# Substitutions in a nanobody against a Salipaludibacillus lipoprotein

The surface this nanobody covers is a helix bearing acidic, amide and hydrophobic side chains, together with nearby strands and loops. It belongs to the target, a small peptidoglycan-associated lipoprotein from Salipaludibacillus.

Target sequence: MSRMLLIIFMSSCFYLTSCGSQAIVSNYPFLDTDGEEDTAVTILFSDDHDYSTENNYYDALIDVQQKHPNKLSNVNIVSQTDTELVQFYEIEQFPTLLLVDDLEVMLRIEGEKDVTSIYSKLDSTVKKQQERSS

Starting nanobody (VHH): QVQLQESGGGLVQPGGSLRLSCTASESSLIIQEMGWYRQISGKERELVARIQNPNTSTDYSDSVKGRFTITRDNTKNTVYLQMNSLKRGDTAVYYCNAKLITRSGRAEIWGQGTQVTVSS

Predicted starting complex, target first:
Amino acid sequence: MSRMLLIIFMSSCFYLTSCGSQAIVSNYPFLDTDGEEDTAVTILFSDDHDYSTENNYYDALIDVQQKHPNKLSNVNIVSQTDTELVQFYEIEQFPTLLLVDDLEVMLRIEGEKDVTSIYSKLDSTVKKQQERSS
Amino acid sequence: QVQLQESGGGLVQPGGSLRLSCTASESSLIIQEMGWYRQISGKERELVARIQNPNTSTDYSDSVKGRFTITRDNTKNTVYLQMNSLKRGDTAVYYCNAKLITRSGRAEIWGQGTQVTVSS
Repeated sequence: MSRMLLIIFMSSCFYLTSCGSQAIVSNYPFLDTDGEEDTAVTILFSDDHDYSTENNYYDALIDVQQKHPNKLSNVNIVSQTDTELVQFYEIEQFPTLLLVDDLEVMLRIEGEKDVTSIYSKLDSTVKKQQERSS
Repeated sequence: QVQLQESGGGLVQPGGSLRLSCTASESSLIIQEMGWYRQISGKERELVARIQNPNTSTDYSDSVKGRFTITRDNTKNTVYLQMNSLKRGDTAVYYCNAKLITRSGRAEIWGQGTQVTVSS
């Protein structure tokens, strides 16, 4: 009995996981980059109670966007209260910056970081995308 | 200092069309949302249309839905409002609004406004 329930549950979870991925894009259309190979989706998960640690991320993002125009999407700011997306990407700290391609996390930067560290990781990730495209 | 430059207002007959444009003047920023609000004489400023980043998520007031279209050119930091089938009730000052990220943090800015007058 428990083994049959596990098999049925595992099959249902696999099917529901597929449906869940389509549902997430339906609720968050910015995740669908359909045909934009050279543009990563940029997401900053933010704590509505404390923006003070976000400025280094903004500095780095502006610098990267100026150096690599049109290689990053505009920043999508997601509140900590958006539990669906927070749970989907398993966000445990704020701020958290993600670069995402086809729902897949290409870069994750968590917590308070200095501008140079954030910039270096963003710049490196963008350069890897450009090399794949050429 | 970031500024919004609006253009395209004017006088038009009922049933006519106008296209408003709004450009953010600064390249050292990230734009999260741009939109248009209007103030009809004697009333509070109200949403007309807005477009959020990154991709074309739009919101329209019921009074303009189906007649107005907001679009964005991310390469120019510019938003457009195509206004078709204009009615006398659309007469207002139209204000561009942007929610944006600067090096000093999040900001919201407003344009100076452009007059749209629908009259025969």

Every structure and binding verdict here is computed rather than measured. Numbering runs sequentially along each chain, not by an antibody scheme. Each variant is made from, and compared with, the working design, meaning the best so far.

## I30T/R106Y

Is tighter or looser binding predicted after I30T/R106Y?

Much looser. In the working design, I30 in CDR1 rests against target L61, I62, Q65, N74 and V75. R106 in CDR3 forms a salt bridge with target E54 and hydrogen bonds with S46, Y51 and Y58. The variant has no reliable pose. Lost hydrophobic surface, lost charge or both could be responsible, and the starting design stays.

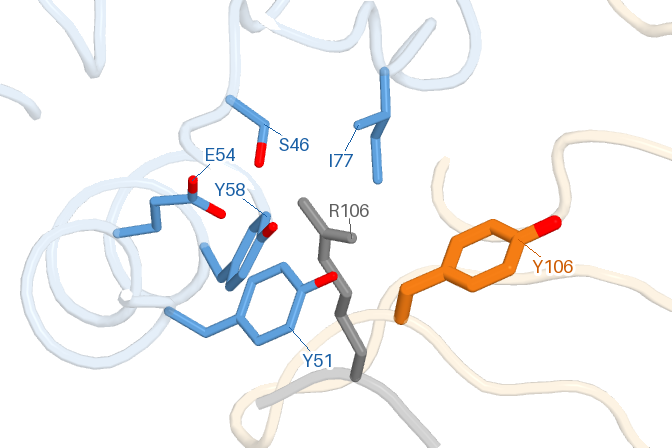
R106Y beside target S46, Y51, E54, Y58 and I77, with the old side chain gray, the new one orange and target residues blue. Each close-up shows one of several predicted models, with close polar atoms joined by dashes; the description keeps to bonds found in a majority of the models.

## R103F/R106F

Is R103F/R106F likely to harm binding?

Yes, severe harm is predicted. Binder R103, also in CDR3, lies against target I62 and pairs with D59 and D63. Phenylalanines cannot reproduce either arginine's polar contacts with the acidic helix, which may be why no convincing complex emerges. Neither substitution is kept.

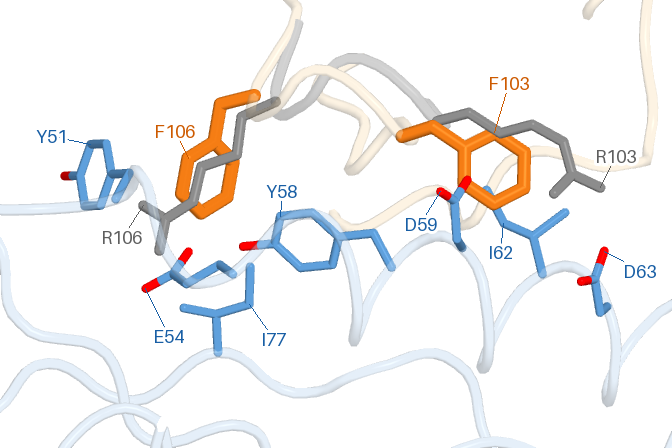
R103F/R106F laid onto the earlier pose, near target E54, Y58, D59 and D63.

## Q32L

What is the verdict on Q32L: tighter, looser or the same?

About the same, as modelled. Binder Q32 in CDR1 hydrogen-bonds to the backbone of target V75. Leucine instead touches target I77, which binder R106 ceases to contact. The exchange appears even, and Q32 stays.

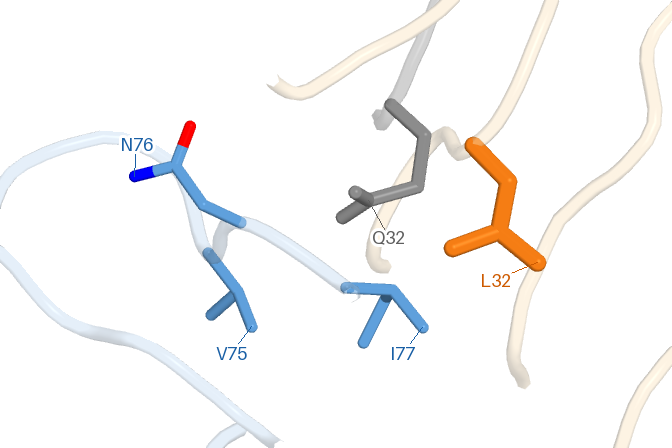
Q32L beside target V75, N76 and I77.

## I30H/R103Y

Does I30H/R103Y favour or disfavour binding?

It disfavours predicted binding. Binder H30 keeps target I62 and hydrogen-bonds to Q65, but gives up L61, N74 and V75. Binder Y103 still lies along target D59 and I62, with a hydrogen bond to D63 replacing the salt bridges. Histidine may suit the hydrophobic patch poorly, although its effect is not isolated. The pair is dropped.

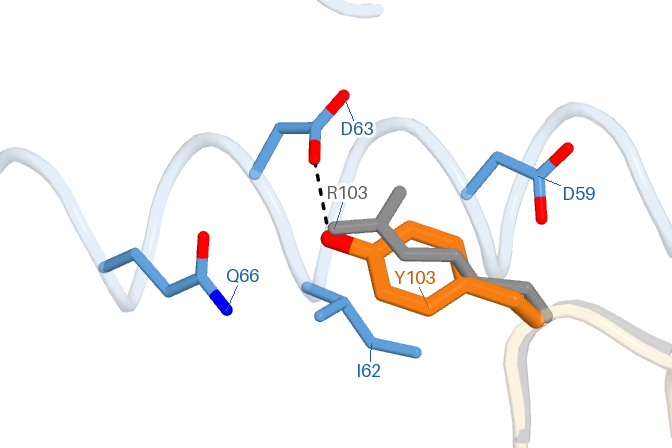
R103Y beside target D59, I62, D63 and Q66.

## S104T/G105P

Is S104T/G105P beneficial, detrimental or neutral?

Strongly detrimental in the prediction. These CDR3 residues only graze the target around N55, yet the variant cannot be placed with confidence, so direct contacts do not explain the loss. Branched threonine and rigid proline might distort the loop between binder R103 and R106. Both are discarded.

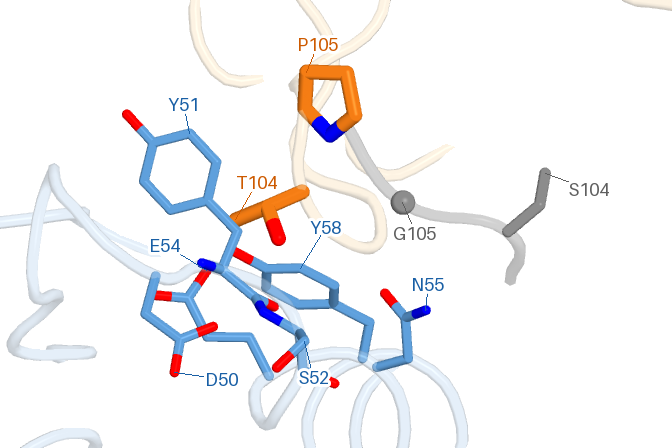
S104T/G105P laid onto the earlier pose, near target Y51, E54, N55 and Y58.

## P54E/R103G

Does P54E/R103G make the nanobody bind better?

No, it is predicted to bind worse. Binder P54 in CDR2 rests on target F30, which the new glutamate merely brushes. Glycine at binder position 103 loses the salt bridges and nearly all contact with target D59 and I62. Uncovering the helix is a plausible cost, though the glutamate may contribute. The working design is unchanged.

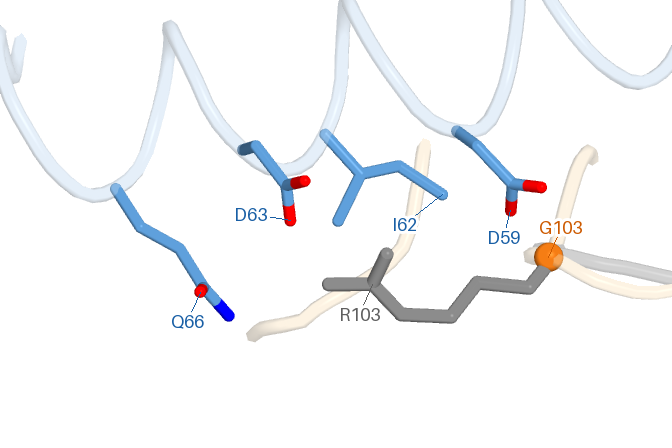
R103G beside target D59, I62, D63 and Q66.

## Q32L/R103Y

Tighter or looser binding after Q32L/R103Y?

Neither, really, by computation. Binder L32 again trades the bond to target V75 for contact with I77, while binder Y103 covers target D59 and I62 and hydrogen-bonds to D63. Since Q32L alone is neutral, tyrosine seems an adequate stand-in for arginine here, even without its charge. Neither is adopted.

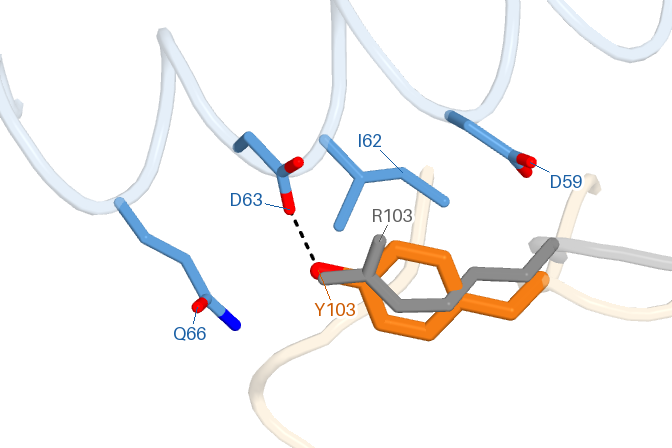
R103Y with target D59, I62, D63 and Q66.

## N53G/I101L

Is N53G/I101L likely to be harmful to binding?

No, it is predicted to help. In CDR2, glycine gives up the hydrogen bond and packing that N53 has with target N74. In CDR3, L101 meets target Y58, V75 and I77 just as isoleucine does. Elsewhere, binder L29 gains a backbone hydrogen bond to target Q65, and binder P54 reaches target N74. The loops may settle more favourably, but neither substitution can claim the credit alone. Both enter the working design.

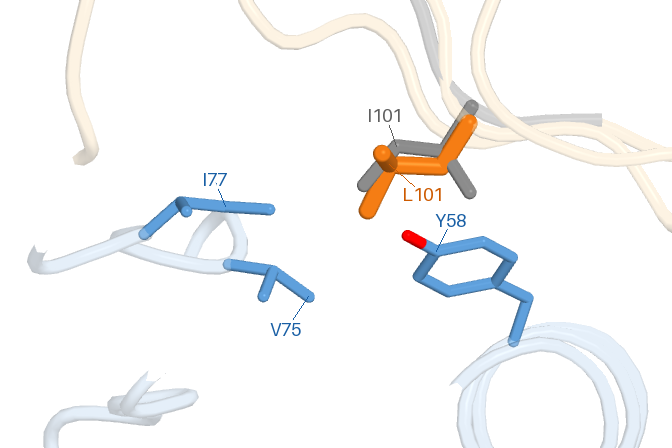
I101L beside target Y58, V75 and I77.

## P54G

Does P54G leave binding tighter, looser or the same?

Tighter, in the model. Binder P54 now sits against target S73 and N74, whereas glycine hydrogen-bonds to that asparagine through its backbone. Glycine's flexibility may permit this bond, apparently outweighing the contacts that binder Q32 and L101 lose with target V75. P54G is carried forward.

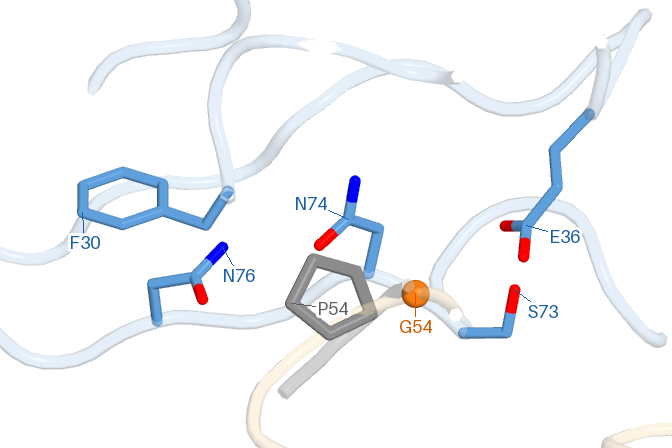
P54G near target F30, S73, N74 and N76.

## L101I/R103K

Is binding favoured or disfavoured by L101I/R103K?

Heavily disfavoured, the prediction says. Binder I101 preserves leucine's contacts with target Y58 and I77. Binder K103 keeps its packing and the salt bridge to target D63, but loses the bridge to D59 and a backbone bond to N55. The bond from binder L29 to target Q65 also goes. Because tyrosine is tolerated at 103 without salt bridges, these contacts do not fully explain so large a drop. The pair is rejected.

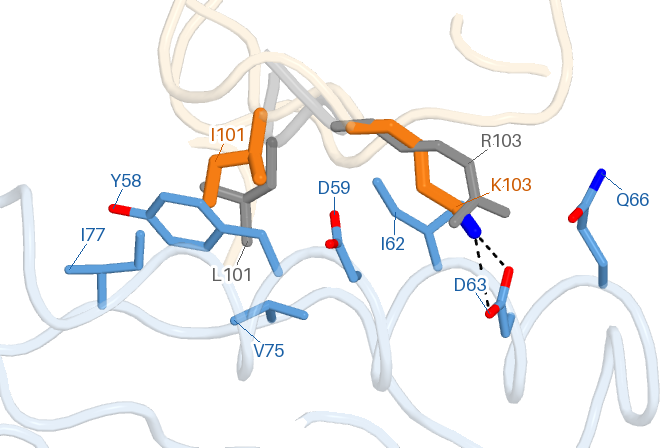
L101I/R103K near target Y58, D59, I62, D63 and I77.

## L29I/Q32L

Which label fits L29I/Q32L: beneficial, detrimental or neutral?

Beneficial to predicted binding. Binder I29 in CDR1 retains the backbone bond to target Q65. Binder L32 covers target V75 as well as I77, and binder R106 regains target I77. Glutamine at 32 has already lost its hydrogen bond in this background, so leucine may now add hydrophobic contact at little cost, though L29I could also contribute. Both join the working design.

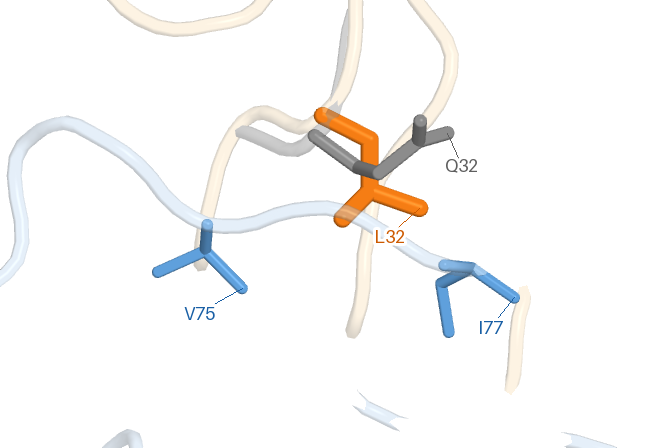
Q32L beside target V75 and I77.

## T56L/R103Y

Does T56L/R103Y improve binding?

No, computed binding stays about the same. In CDR2, T56 hardly reaches the target, while leucine settles against target F30 and T33. Binder Y103 keeps the packing on target D59 and I62 but exchanges arginine's polar network for a hydrogen bond to D63. The effects may be small or may cancel, and neither substitution is retained.

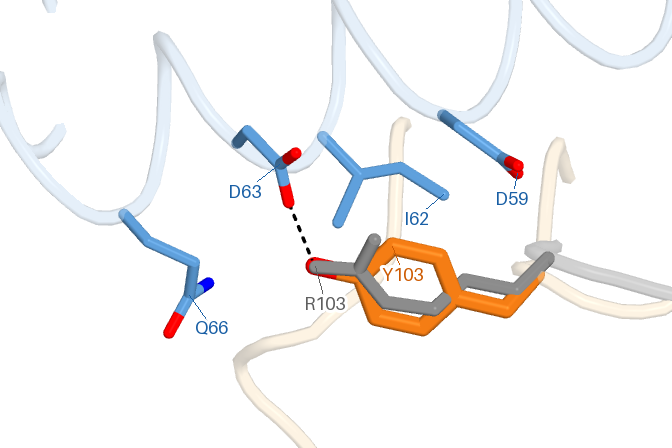
R103Y near target D59, I62, D63 and Q66.

## I30W/L101W

Should I30W/L101W be expected to harm binding?

Yes, the predicted loss is large. Binder I30 fits among target L61, I62, Q65 and V75, and binder L101 leans on target Y58. With tryptophans there is no dependable pose, suggesting that one or both sites lack room for so large a ring. The working design stands.

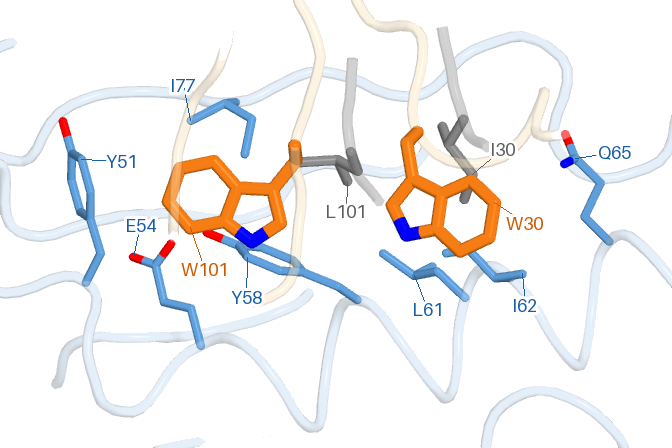
I30W/L101W laid onto the earlier pose, near target Y58, L61, I62, Q65 and I77.

## L32Q/E33V

What is the verdict on L32Q/E33V: tighter, looser or unchanged?

Looser, as modelled. Restoring binder Q32 keeps target I77 but loses V75. Neither glutamate nor valine at neighbouring binder position 33 touches the target steadily. New hydrogen bonds elsewhere, including binder Q52 to target N76, do not compensate. Reduced hydrophobic contact is one possible cause, and an indirect effect of E33V is another. The pair is dropped.

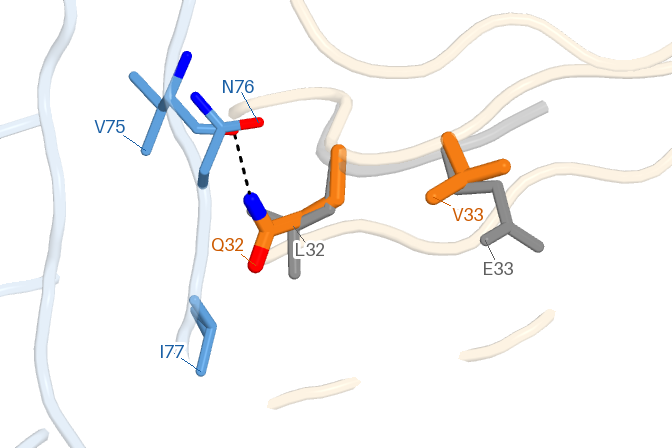
L32Q/E33V near target V75, N76 and I77.

## S57I

Does S57I favour or disfavour binding?

It is predicted to do neither. Binder S57 in CDR2 skims target P29 and F30, and isoleucine makes fuller contact with them, while binder R106 loses target I77. The added packing seems to bring no net gain, so serine stays.

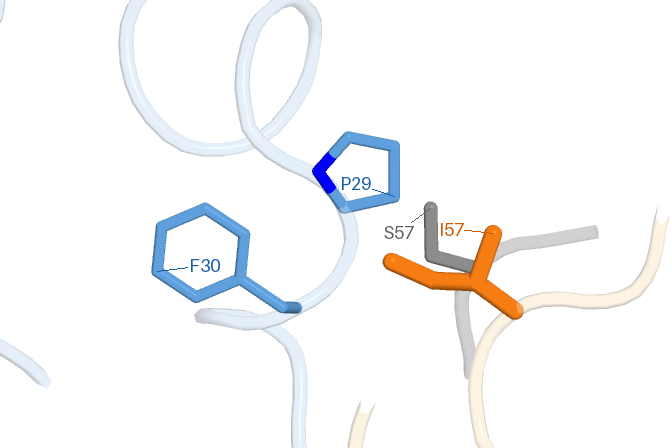
S57I beside target P29 and F30.

## L101I

Is L101I best called beneficial, detrimental or neutral?

Neutral for predicted binding. Binder I101 keeps target Y58 and adds I77, but binder R103 loses its backbone bond to target N55, and binder R106 its packing against target Y58. This points to lysine, or the combination, as the trouble in L101I/R103K, although the background has since changed. L101 remains.

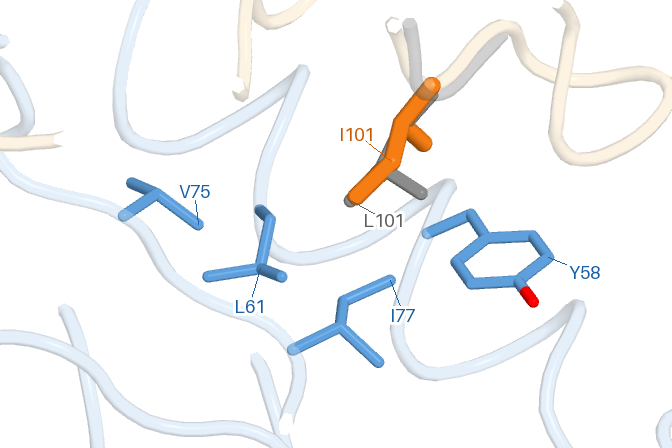
L101I beside target Y58, L61, V75 and I77.

## The resulting design

The best design overall carries L29I/Q32L/N53G/P54G/I101L. It is predicted to bind far better than the start, and its interface is modelled with confidence.

Final sequence: QVQLQESGGGLVQPGGSLRLSCTASESSIIILEMGWYRQISGKERELVARIQGGNTSTDYSDSVKGRFTITRDNTKNTVYLQMNSLKRGDTAVYYCNAKLLTRSGRAEIWGQGTQVTVSS

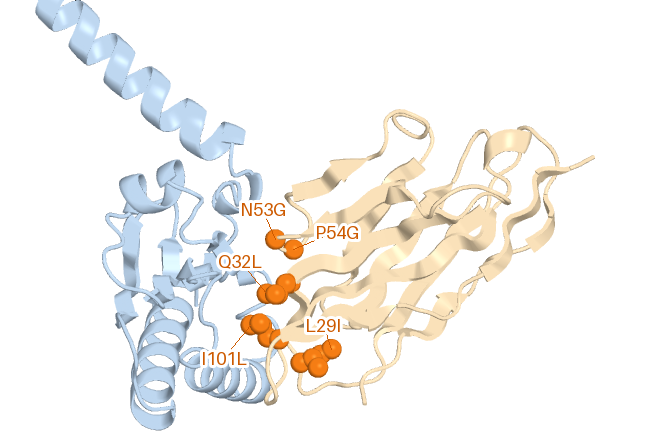
The whole final complex, with the target pale blue, the binder pale orange and side chains that differ from the start as orange spheres.

## What this target wants

The predictions favour medium-sized aliphatic side chains over the target's hydrophobic patch. Binder I30 covers target L61, I62 and V75, binder L32 covers target V75 and I77, and leucine or isoleucine at binder 101 meets target Y58. Alongside, binder S28 and the backbone of I29 hydrogen-bond to target Q66 and Q65, respectively.

Along the acidic helix, they favour binder R106 facing target E54, Y51 and Y58, though it is only ever replaced alongside another residue. Binder position 103 suits arginine or tyrosine, which lie across target D59 and I62 and reach D63. In CDR2, they favour glycine at 54, in a design that also has glycine at 53, while extra hydrophobic bulk at 56 or 57 shows no clear benefit.

The predictions disfavour variants with polar residues at binder position 30, tryptophans at 30 and 101, an aromatic at 106, glycine or lysine at 103, or S104T/G105P. Each of these warnings rests on paired substitutions, so the share owed to any single residue remains an inference.